# Nanobody design against a HipA N-terminal subdomain 1 domain-containing protein

The target is a HipA N-terminal subdomain 1 domain-containing protein from Bacteria candidate phyla.

Target sequence: MNTLHYKVIYRNGDKIPVEIANFYRDDNGNFVFEYKEQPKYEFPGFDASIKKYKNDHLWEQISFRVPNNIRNQFPNVPPEELLKETGGKLVTDHFEFQFVESV

Starting nanobody, numbered sequentially rather than by an antibody scheme: QVQLQESGGGLVQAGGSLRLSCAASGGTDSRDIDGWFRQAPGKEREFVAASLRGMRSSYYADSVRGRFTISRDNAKNTVYLEMNSLKPEDTAVYYCAAVRFKIDPNNIVSNENFWGQGTQVTVSS

In silico complex, binder last:
């Protein structure tokens, strides 16, 4: 079973990157976005006062970090799998998704 | 610039097998997604298979899952499509494709798409 797990990182230039959250799939196949304790930065669409978000569908705030033309070109590839290839970076912010390799 | 060259197409009887090859040249190991697409006469080009380098995972169109396998040989810079249990409806021009993502210093993500010229696969009944 492939384990889906990303660290959500804030990286601004040469500064030390800051881990703010974990994004993963739980044992029931749901997506989970979970802030670390006292996150320094708020990820768009996810209020930092709420520790943990769970959903049976991938949030658009995350899927739209994969370019639309690529999502359409590869319709059977889940967008959350494509995040590793792009890092989920946008020009409008400093967030990225760093894949956590399974042991 | 990355250039893609398909080979291995041809005529085969239903139930048969073929192995398509897609040799890449003109670039480093900078491709992020390798894929196969096909286009039958009078139809739109359709997705067949994809291989993600980062996730090391493969995906298939429903019509070919279980019959086709995408793979790669990094030493030869070549991507393969092994086609088994071929059916007349698999008749098409098969194209290999590649996607390279670029992230510039301003975090602008862009992509480059590369396509081969296509190779004909004909499955006779």
């Amino acid at each position: 079973m492939n384990t889906l797990h990303y660290k959500v990182i804030y990286r601004n230039g040469d500064k030390i990157p800051v881990e703010i959250a974990n994004f993963y799939r739980d044992d029931n196949g749901n997506f989970v976005f979970e802030y670390k304790e006292q996150p320094k930065y708020e990820f768009p669409g996810f209020d930092a006062s709420i520790k943990k978000y769970k959903n049976d569908h991938l949030w658009e705030q995350i899927s739209f970090r994969v370019p639309n033309n690529i999502r359409n070109q590869f319709p059977n590839v889940p967008p959350e799998e494509l995040l590793k290839e792009t890092g989920g970076k946008l020009v409008t912010d400093h967030f990225e998704f760093q894949f956590v390799e399974s042991v | 610039q990355v250039q893609l060259q398909e080979s291995g197409g041809g005529l085969v009887q239903a139930g048969g097998s073929l192995r398509l090859s897609c040799a890449a040249s003109g670039g480093t190991d900078s491709r992020d997604i390798d894929g196969w697409f096909r286009q039958a006469p009078g139809k739109e080009r359709e997705f067949v298979a994809a291989s993600l380098r980062g996730m090391r995972s493969s995906y298939y169109a429903d019509s070919v899952r279980g019959r086709f396998t995408i793979s790669r040989d990094n030493a030869k810079n070549t991507v393969y499509l092994e086609m088994n249990s071929l059916k007349p409806e698999d008749t098409a021009v098969y194209y290999c494709a590649a996607v390279r993502f670029k992230i510039d210093p301003n975090n602008i993500v862009s992509n480059e798409n590369f396509w081969g010229q296509g190779t004909q696969v004909t499955v006779s009944s």

All structures and mutation effects described here come from computation, and none is an experimental measurement.

1. The nanobody takes G to Y at position 54 and M to V at position 55, both in CDR2, and predicted affinity decreases. In the starting design, the G54 backbone hydrogen bonds to target K84 and E85, while M55 lies against target E81, K84 and F99 and bonds to E85 through its backbone. The variant cannot be placed reliably, so its contacts are unknown. The starting sequence remains the working design.

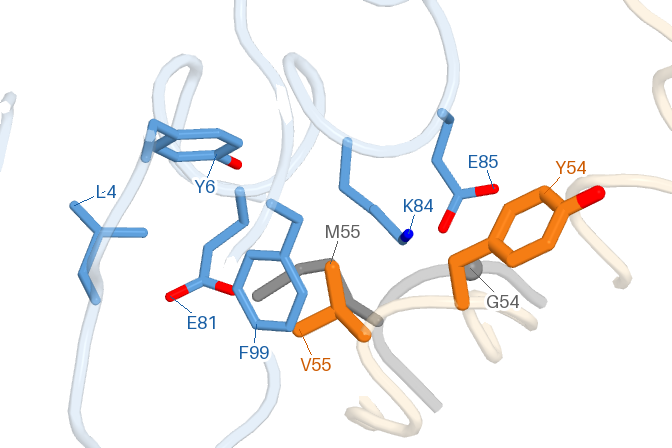
G to Y at position 54 and M to V at position 55, with old side chains gray, new ones orange, and target residues including E81, K84, E85 and F99 blue. In every panel, a dashed line is a polar contact in that particular model; some don't hold up in repeat predictions, and the text doesn't count them.

2. With I to V at position 108 in CDR3, predicted affinity increases. Both side chains contact target V91, and nanobody I103 gains a contact with target T86. The smaller valine may let the loop settle more closely without giving up its hydrophobic partner. This variant becomes the working design.

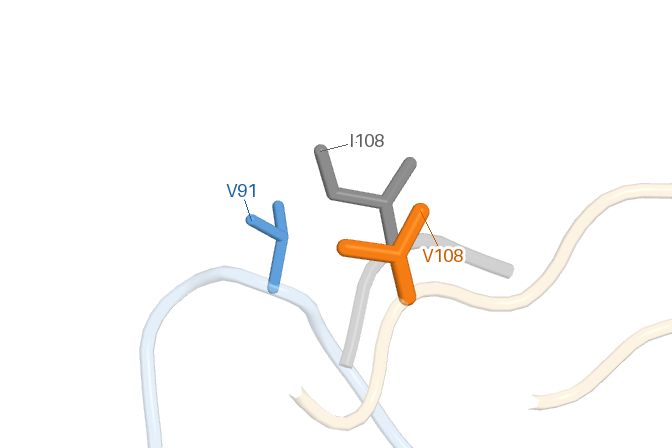
I to V at position 108, beside target V91.

3. Combining G to L at position 54 with F to L at position 101 in CDR3 gives a far poorer predicted binder. L54 keeps the backbone hydrogen bonds to target K84 and E85 and adds packing against both. L101 still meets target I70 and E85 but no longer T86, and nanobody V99 loses target I70. Either mutation could be responsible.

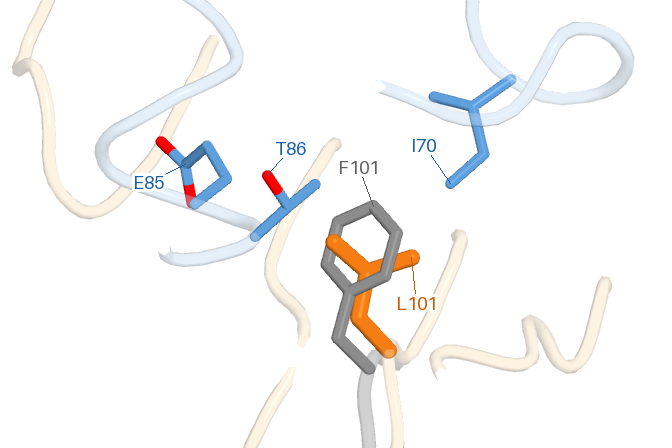
F to L at position 101, with target I70, E85 and T86.

4. Computed binding goes down sharply with A to Y at position 50 in CDR2. The alanine methyl group sits against target F74, as do nanobody I33, F37, F47 and V99. The tyrosine variant yields no dependable model of the complex. A large ring here probably takes up space that F74 needs.

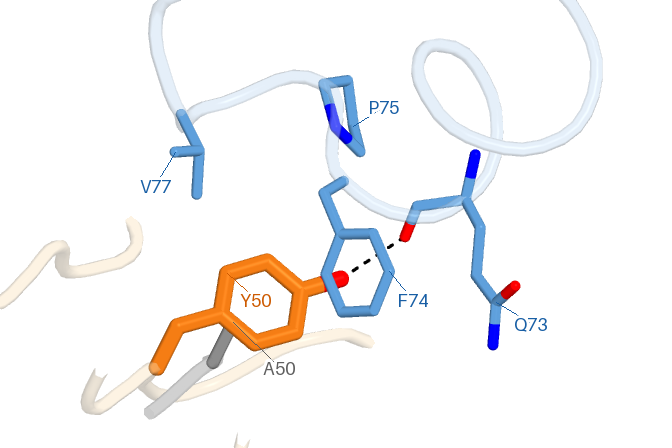
A to Y at position 50, near target Q73, F74, P75 and V77.

5. The variant with L to Y at position 52 in CDR2 and F to T at position 101 is far inferior by the score. L52 ordinarily rests against target V77, E81 and L82, and F101 covers target I70, E85 and T86. No binding arrangement is predicted with confidence. Added bulk at 52 and lost hydrophobic surface at 101 are both plausible causes.

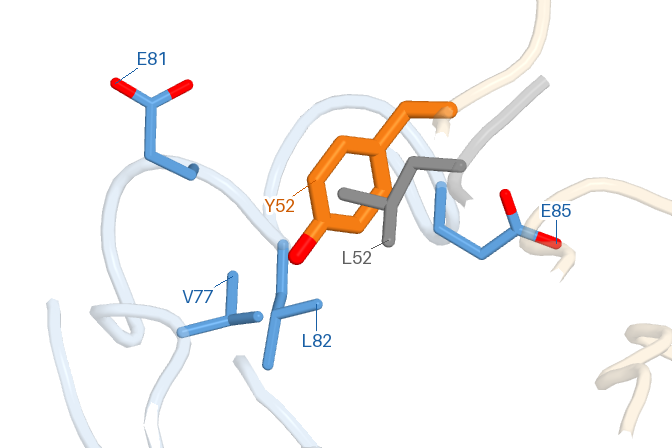
L to Y at position 52, among target V77, E81, L82 and E85.

6. Two CDR2 mutations, R to S at position 56 and Y to T at position 59, leave predicted affinity much lower. R56 has no persistent partner, whereas Y59 lies along target N76, V77, P78 and E81 and hydrogen bonds to E81. Losing the ring therefore seems the likelier cause, although the variant's placement is too uncertain to show it.

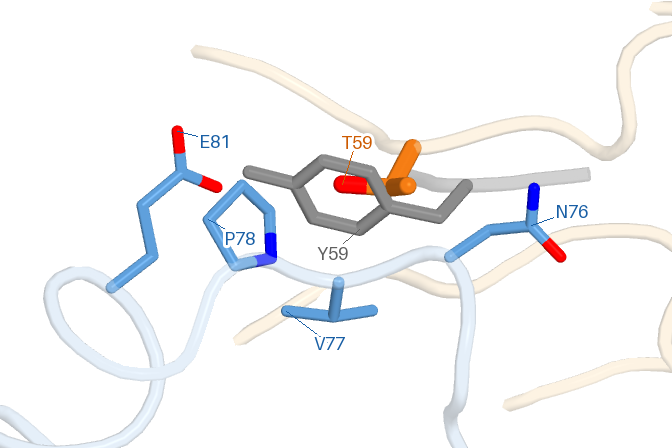
Y to T at position 59, with target N76, V77, P78 and E81.

7. After I to V at position 33 in CDR1, computed binding goes down. In the working design, I33 reaches target F74 and L82, but valine reaches only F74. Nanobody V99 and I103 also lose target I70 and T86, respectively. A new hydrogen bond from framework D62 to target N76 apparently does not make up for the thinner packing.

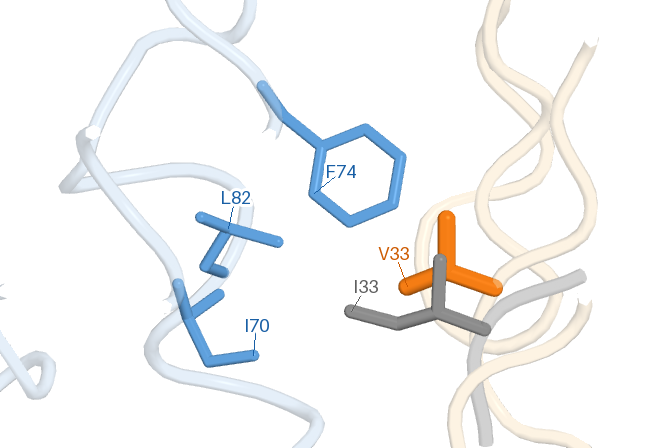
I to V at position 33, near target I70, F74 and L82.

8. On its own, Y to T at position 59 makes a much poorer predicted binder. Again no reliable complex emerges, so this mutation is damaging even with R56 intact. Threonine retains a hydroxyl but is probably too short to replace the ring across target N76, V77 and P78, or to reach E81.

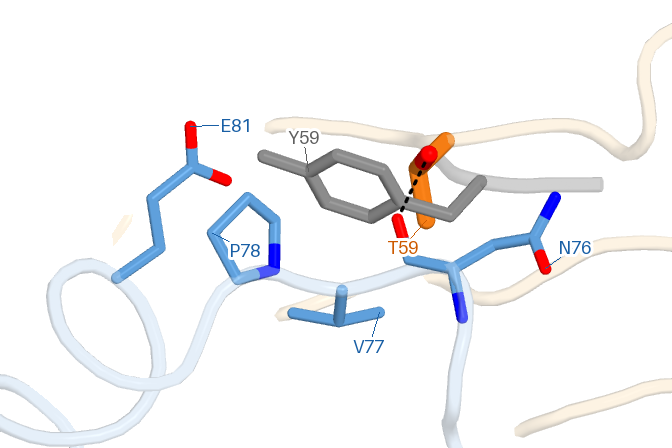
Target N76, V77, P78 and E81 around Y to T at position 59.

9. Pairing L to R at position 52 with N to T at position 113 in CDR3 greatly decreases predicted affinity. L52 contacts target V77, E81 and L82, while N113 only grazes target N69 and Q73. The new contacts cannot be established. Despite the nearby target glutamates, arginine may fit poorly into this partly hydrophobic site, though its effect is not isolated.

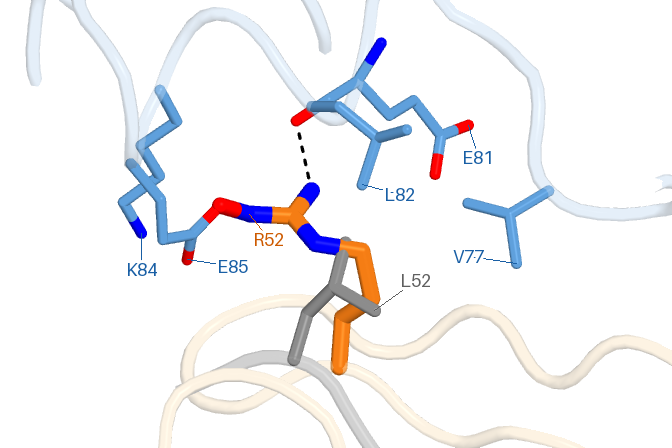
L to R at position 52, with target V77, E81, L82, K84 and E85.

10. Predicted affinity is lower with M to I at position 55 and N to G at position 111 in CDR3. I55 keeps target E81 and K84 but loses F99 and the backbone hydrogen bond to E85. N111 hydrogen bonds to target N69 and leans on I70, whereas glycine only skims them. Nanobody I103 also loses target T86. Both mutations remove interactions, so both may contribute.

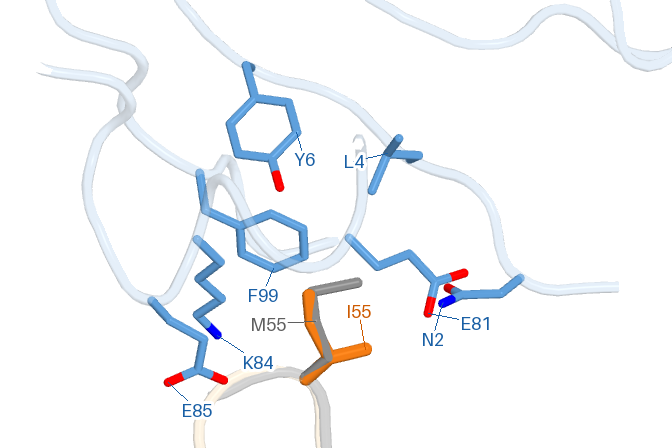
M to I at position 55, with target residues including E81, K84, E85 and F99.

11. With R to K at position 53 in CDR2 and G to Y at position 54, computed binding goes down steeply. Either basic residue only brushes target E85. Y54 lies against target K84 and E85 but loses the backbone hydrogen bond to K84, and nanobody I103 loses target T86. Glycine may allow a loop shape that larger residues strain, which would also fit variants 1 and 3.

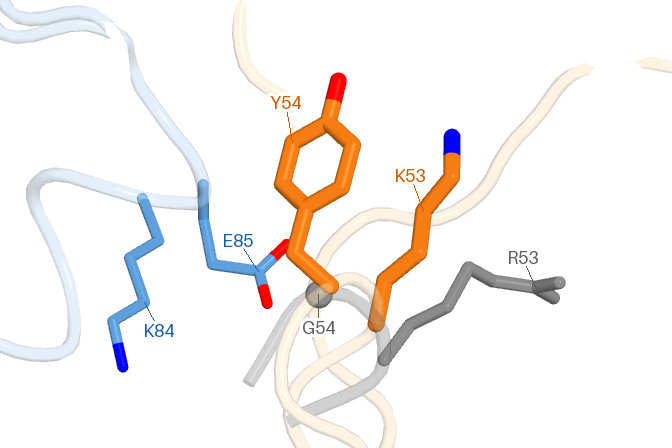
R to K at position 53 and G to Y at position 54, beside target K84 and E85.

12. A variant carrying Y to W at position 59 and N to R at position 106 in CDR3 is superior by the score. Tryptophan keeps the packing against target V77, P78 and E81, while giving up the N76 contact and the E81 hydrogen bond. Nanobody V99 loses target I70, and residue 106 has no stable partner before or after. The contacts do not explain the gain, but they suggest that the ring at 59 matters more than the hydroxyl. Both mutations enter the working design.

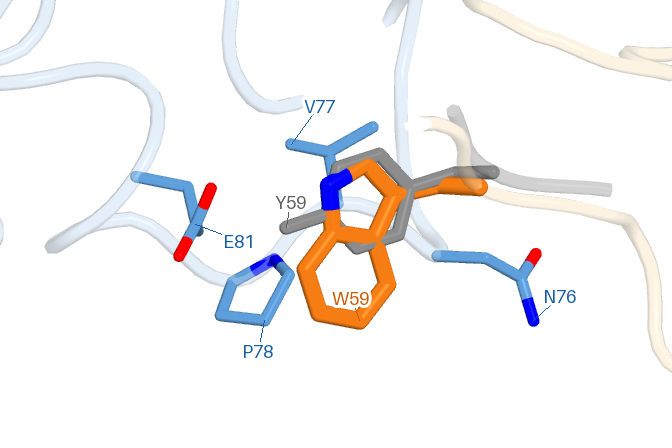
Y to W at position 59, alongside target N76, V77, P78 and E81.

13. Mutating L to V at position 52 and V to M at position 109 in CDR3 makes predicted affinity far lower. Beforehand, L52 meets target V77, E81 and L82, and V109 meets target K89. Afterwards the nanobody has no well-defined position on the target. Valine may be too short at 52, but methionine at 109 could also interfere.

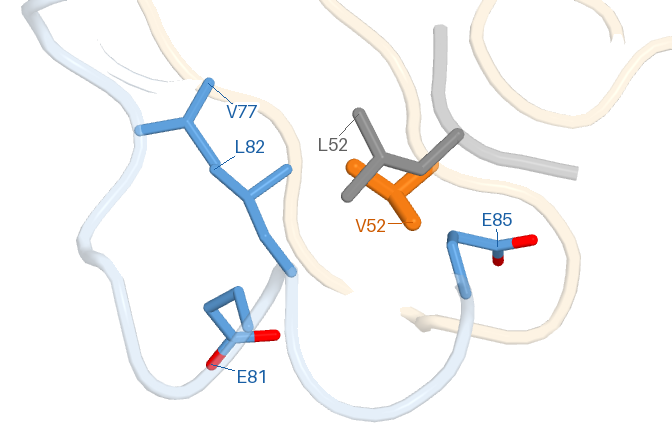
L to V at position 52, facing target V77, E81, L82 and E85.

14. Together, R to K at position 53 and F to I at position 101 give a better predicted binder. K53, like arginine, makes only glancing contact with target E85. I101 keeps target E85 and T86 while releasing I70, and nanobody N107 gains a hydrogen bond to the backbone of target L90. A small CDR3 rearrangement may be the benefit, though neither mutation is tested alone. The working design adopts both.

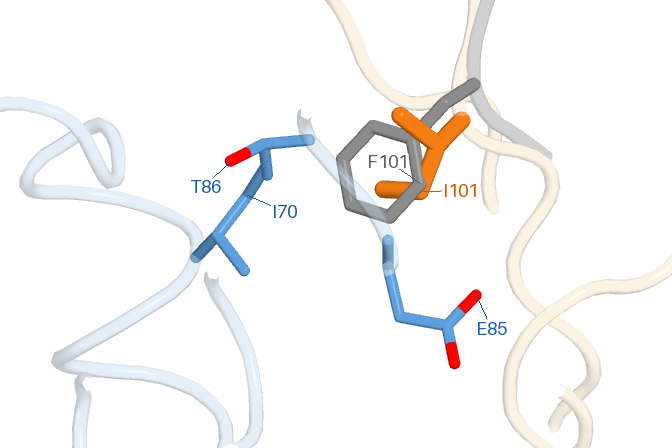
F to I at position 101, next to target I70, E85 and T86.

15. With W to E at position 59, predicted affinity decreases greatly. Tryptophan spans target V77, P78 and E81, and the variant gives no trustworthy binding geometry. Glutamate removes the aromatic surface and would bring a negative charge close to E81, both of which are likely unfavorable.

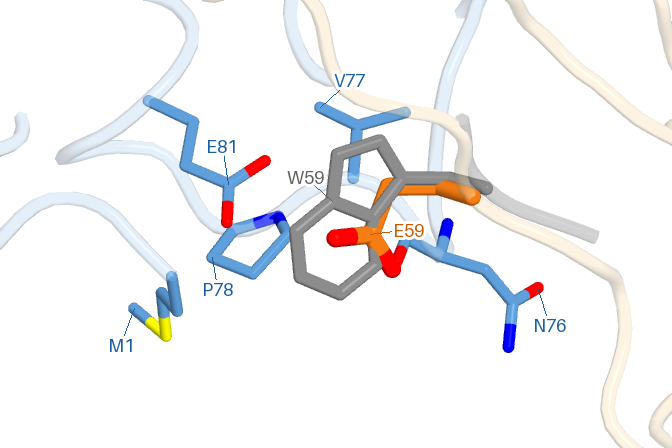
W to E at position 59, with target residues including V77, P78 and E81.

16. The CDR2 pair of M to D at position 55 and S to K at position 57 is far inferior by the score. D55 forms a salt bridge with target K84 but sits near the like-charged E81 and loses F99. K57 replaces serine's hydrogen bond to target E81 with a salt bridge and touches N2, but approaches the like-charged K84. Nanobody L52 also loses target V77. Repulsion and lost hydrophobic contact appear to outweigh the salt bridges.

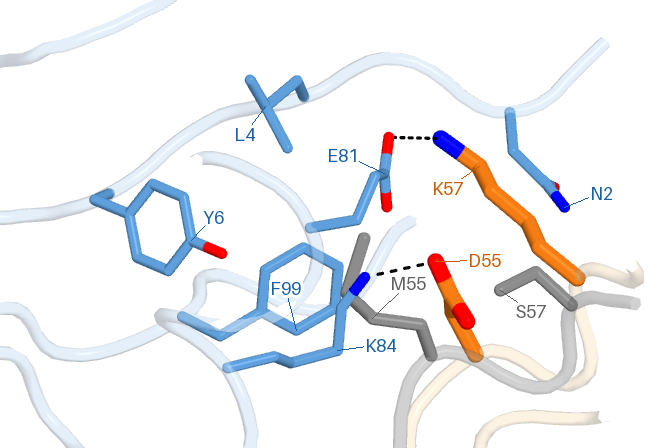
M to D at position 55 and S to K at position 57, with target residues including N2, E81, K84 and F99.

17. Introducing M to V at position 55 and V to P at position 109 sends computed binding far down. V55 retains target K84 and F99 but not E81. V109 contacts target P67 and T86 in the working design, and proline keeps only T86. Nanobody L52 gains target L82, but nanobody I101 loses target T86, and nanobody N107 loses target K89 and its hydrogen bond to L90. Proline may distort CDR3, although valine could share the blame.

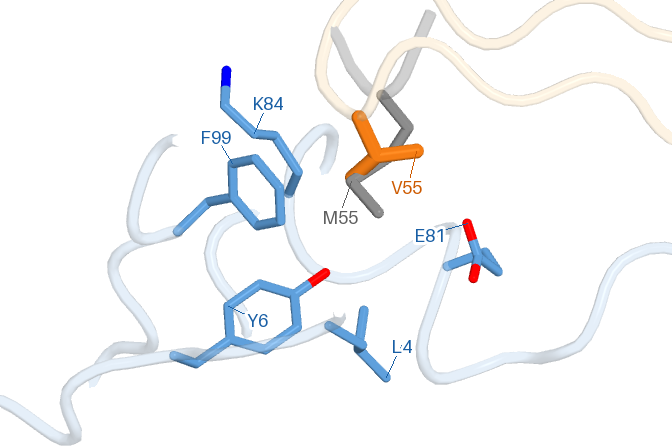
M to V at position 55, near target L4, Y6, E81, K84 and F99.

18. Predicted affinity is essentially unchanged by N to R at position 111. Arginine contacts target N69 and I70 and hydrogen bonds to Q73, whereas asparagine bonds to N69. The exchange seems to be an even one, and the working design keeps N111.

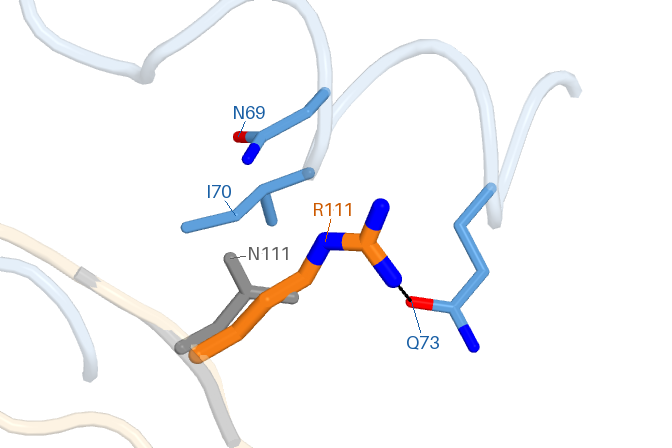
N to R at position 111, with target N69, I70 and Q73.

19. In CDR3, N to L at position 107 and N to A at position 111 produce a poorer predicted binder. N107 contacts target K89 and L90 and bonds to the L90 backbone, whereas leucine merely brushes V91. A111 keeps target I70 but loses the hydrogen bond to N69. Neither new side chain can hydrogen bond, which plausibly explains the decline.

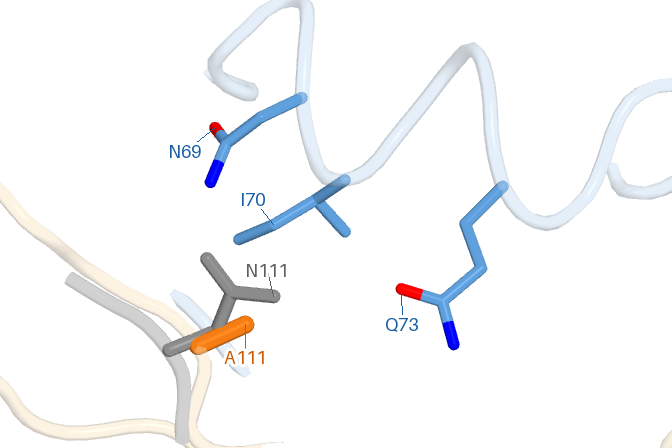
N to A at position 111, beside target N69, I70 and Q73.

The best design overall is variant 14: QVQLQESGGGLVQAGGSLRLSCAASGGTDSRDIDGWFRQAPGKEREFVAASLKGMRSSWYADSVRGRFTISRDNAKNTVYLEMNSLKPEDTAVYYCAAVRIKIDPRNVVSNENFWGQGTQVTVSS

It carries R to K at position 53, Y to W at position 59, F to I at position 101, N to R at position 106 and I to V at position 108. Its predicted affinity is much higher than that of the starting nanobody, and its interface is modelled with moderate confidence.

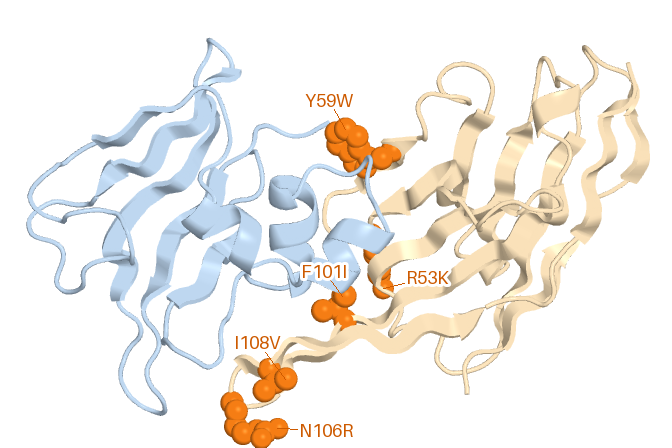
The final complex, with the target pale blue, the nanobody pale orange and the side chains that differ from the start as orange spheres.

The predictions favor a snug hydrophobic cradle for target F74, built from nanobody I33, F37, F47, A50 and V99. Position 50 appears to need a small side chain, and position 33 prefers isoleucine to valine. Beside the cradle, target V77, P78 and E81 favor a large aromatic residue at nanobody position 59, where a hydrogen bond seems dispensable.

Elsewhere the evidence comes mostly from paired mutations and is less certain. In CDR2, the predictions favor leucine at 52, glycine at 54, the long, flexible methionine at 55 and the small, neutral serine at 57. In CDR3, they favor hydrophobic contact with target T86 from nanobody I101, I103 and V109, valine at 108 against target V91, and side chains that can hydrogen bond at 107 and 111.

They argue against bulk at 50 or 54, short or acidic residues at 59 and, more tentatively, proline at 109. Charges at 55 and 57 also look risky, because target E81 and K84 lie so close together that a side chain attracted to one can be repelled by the other.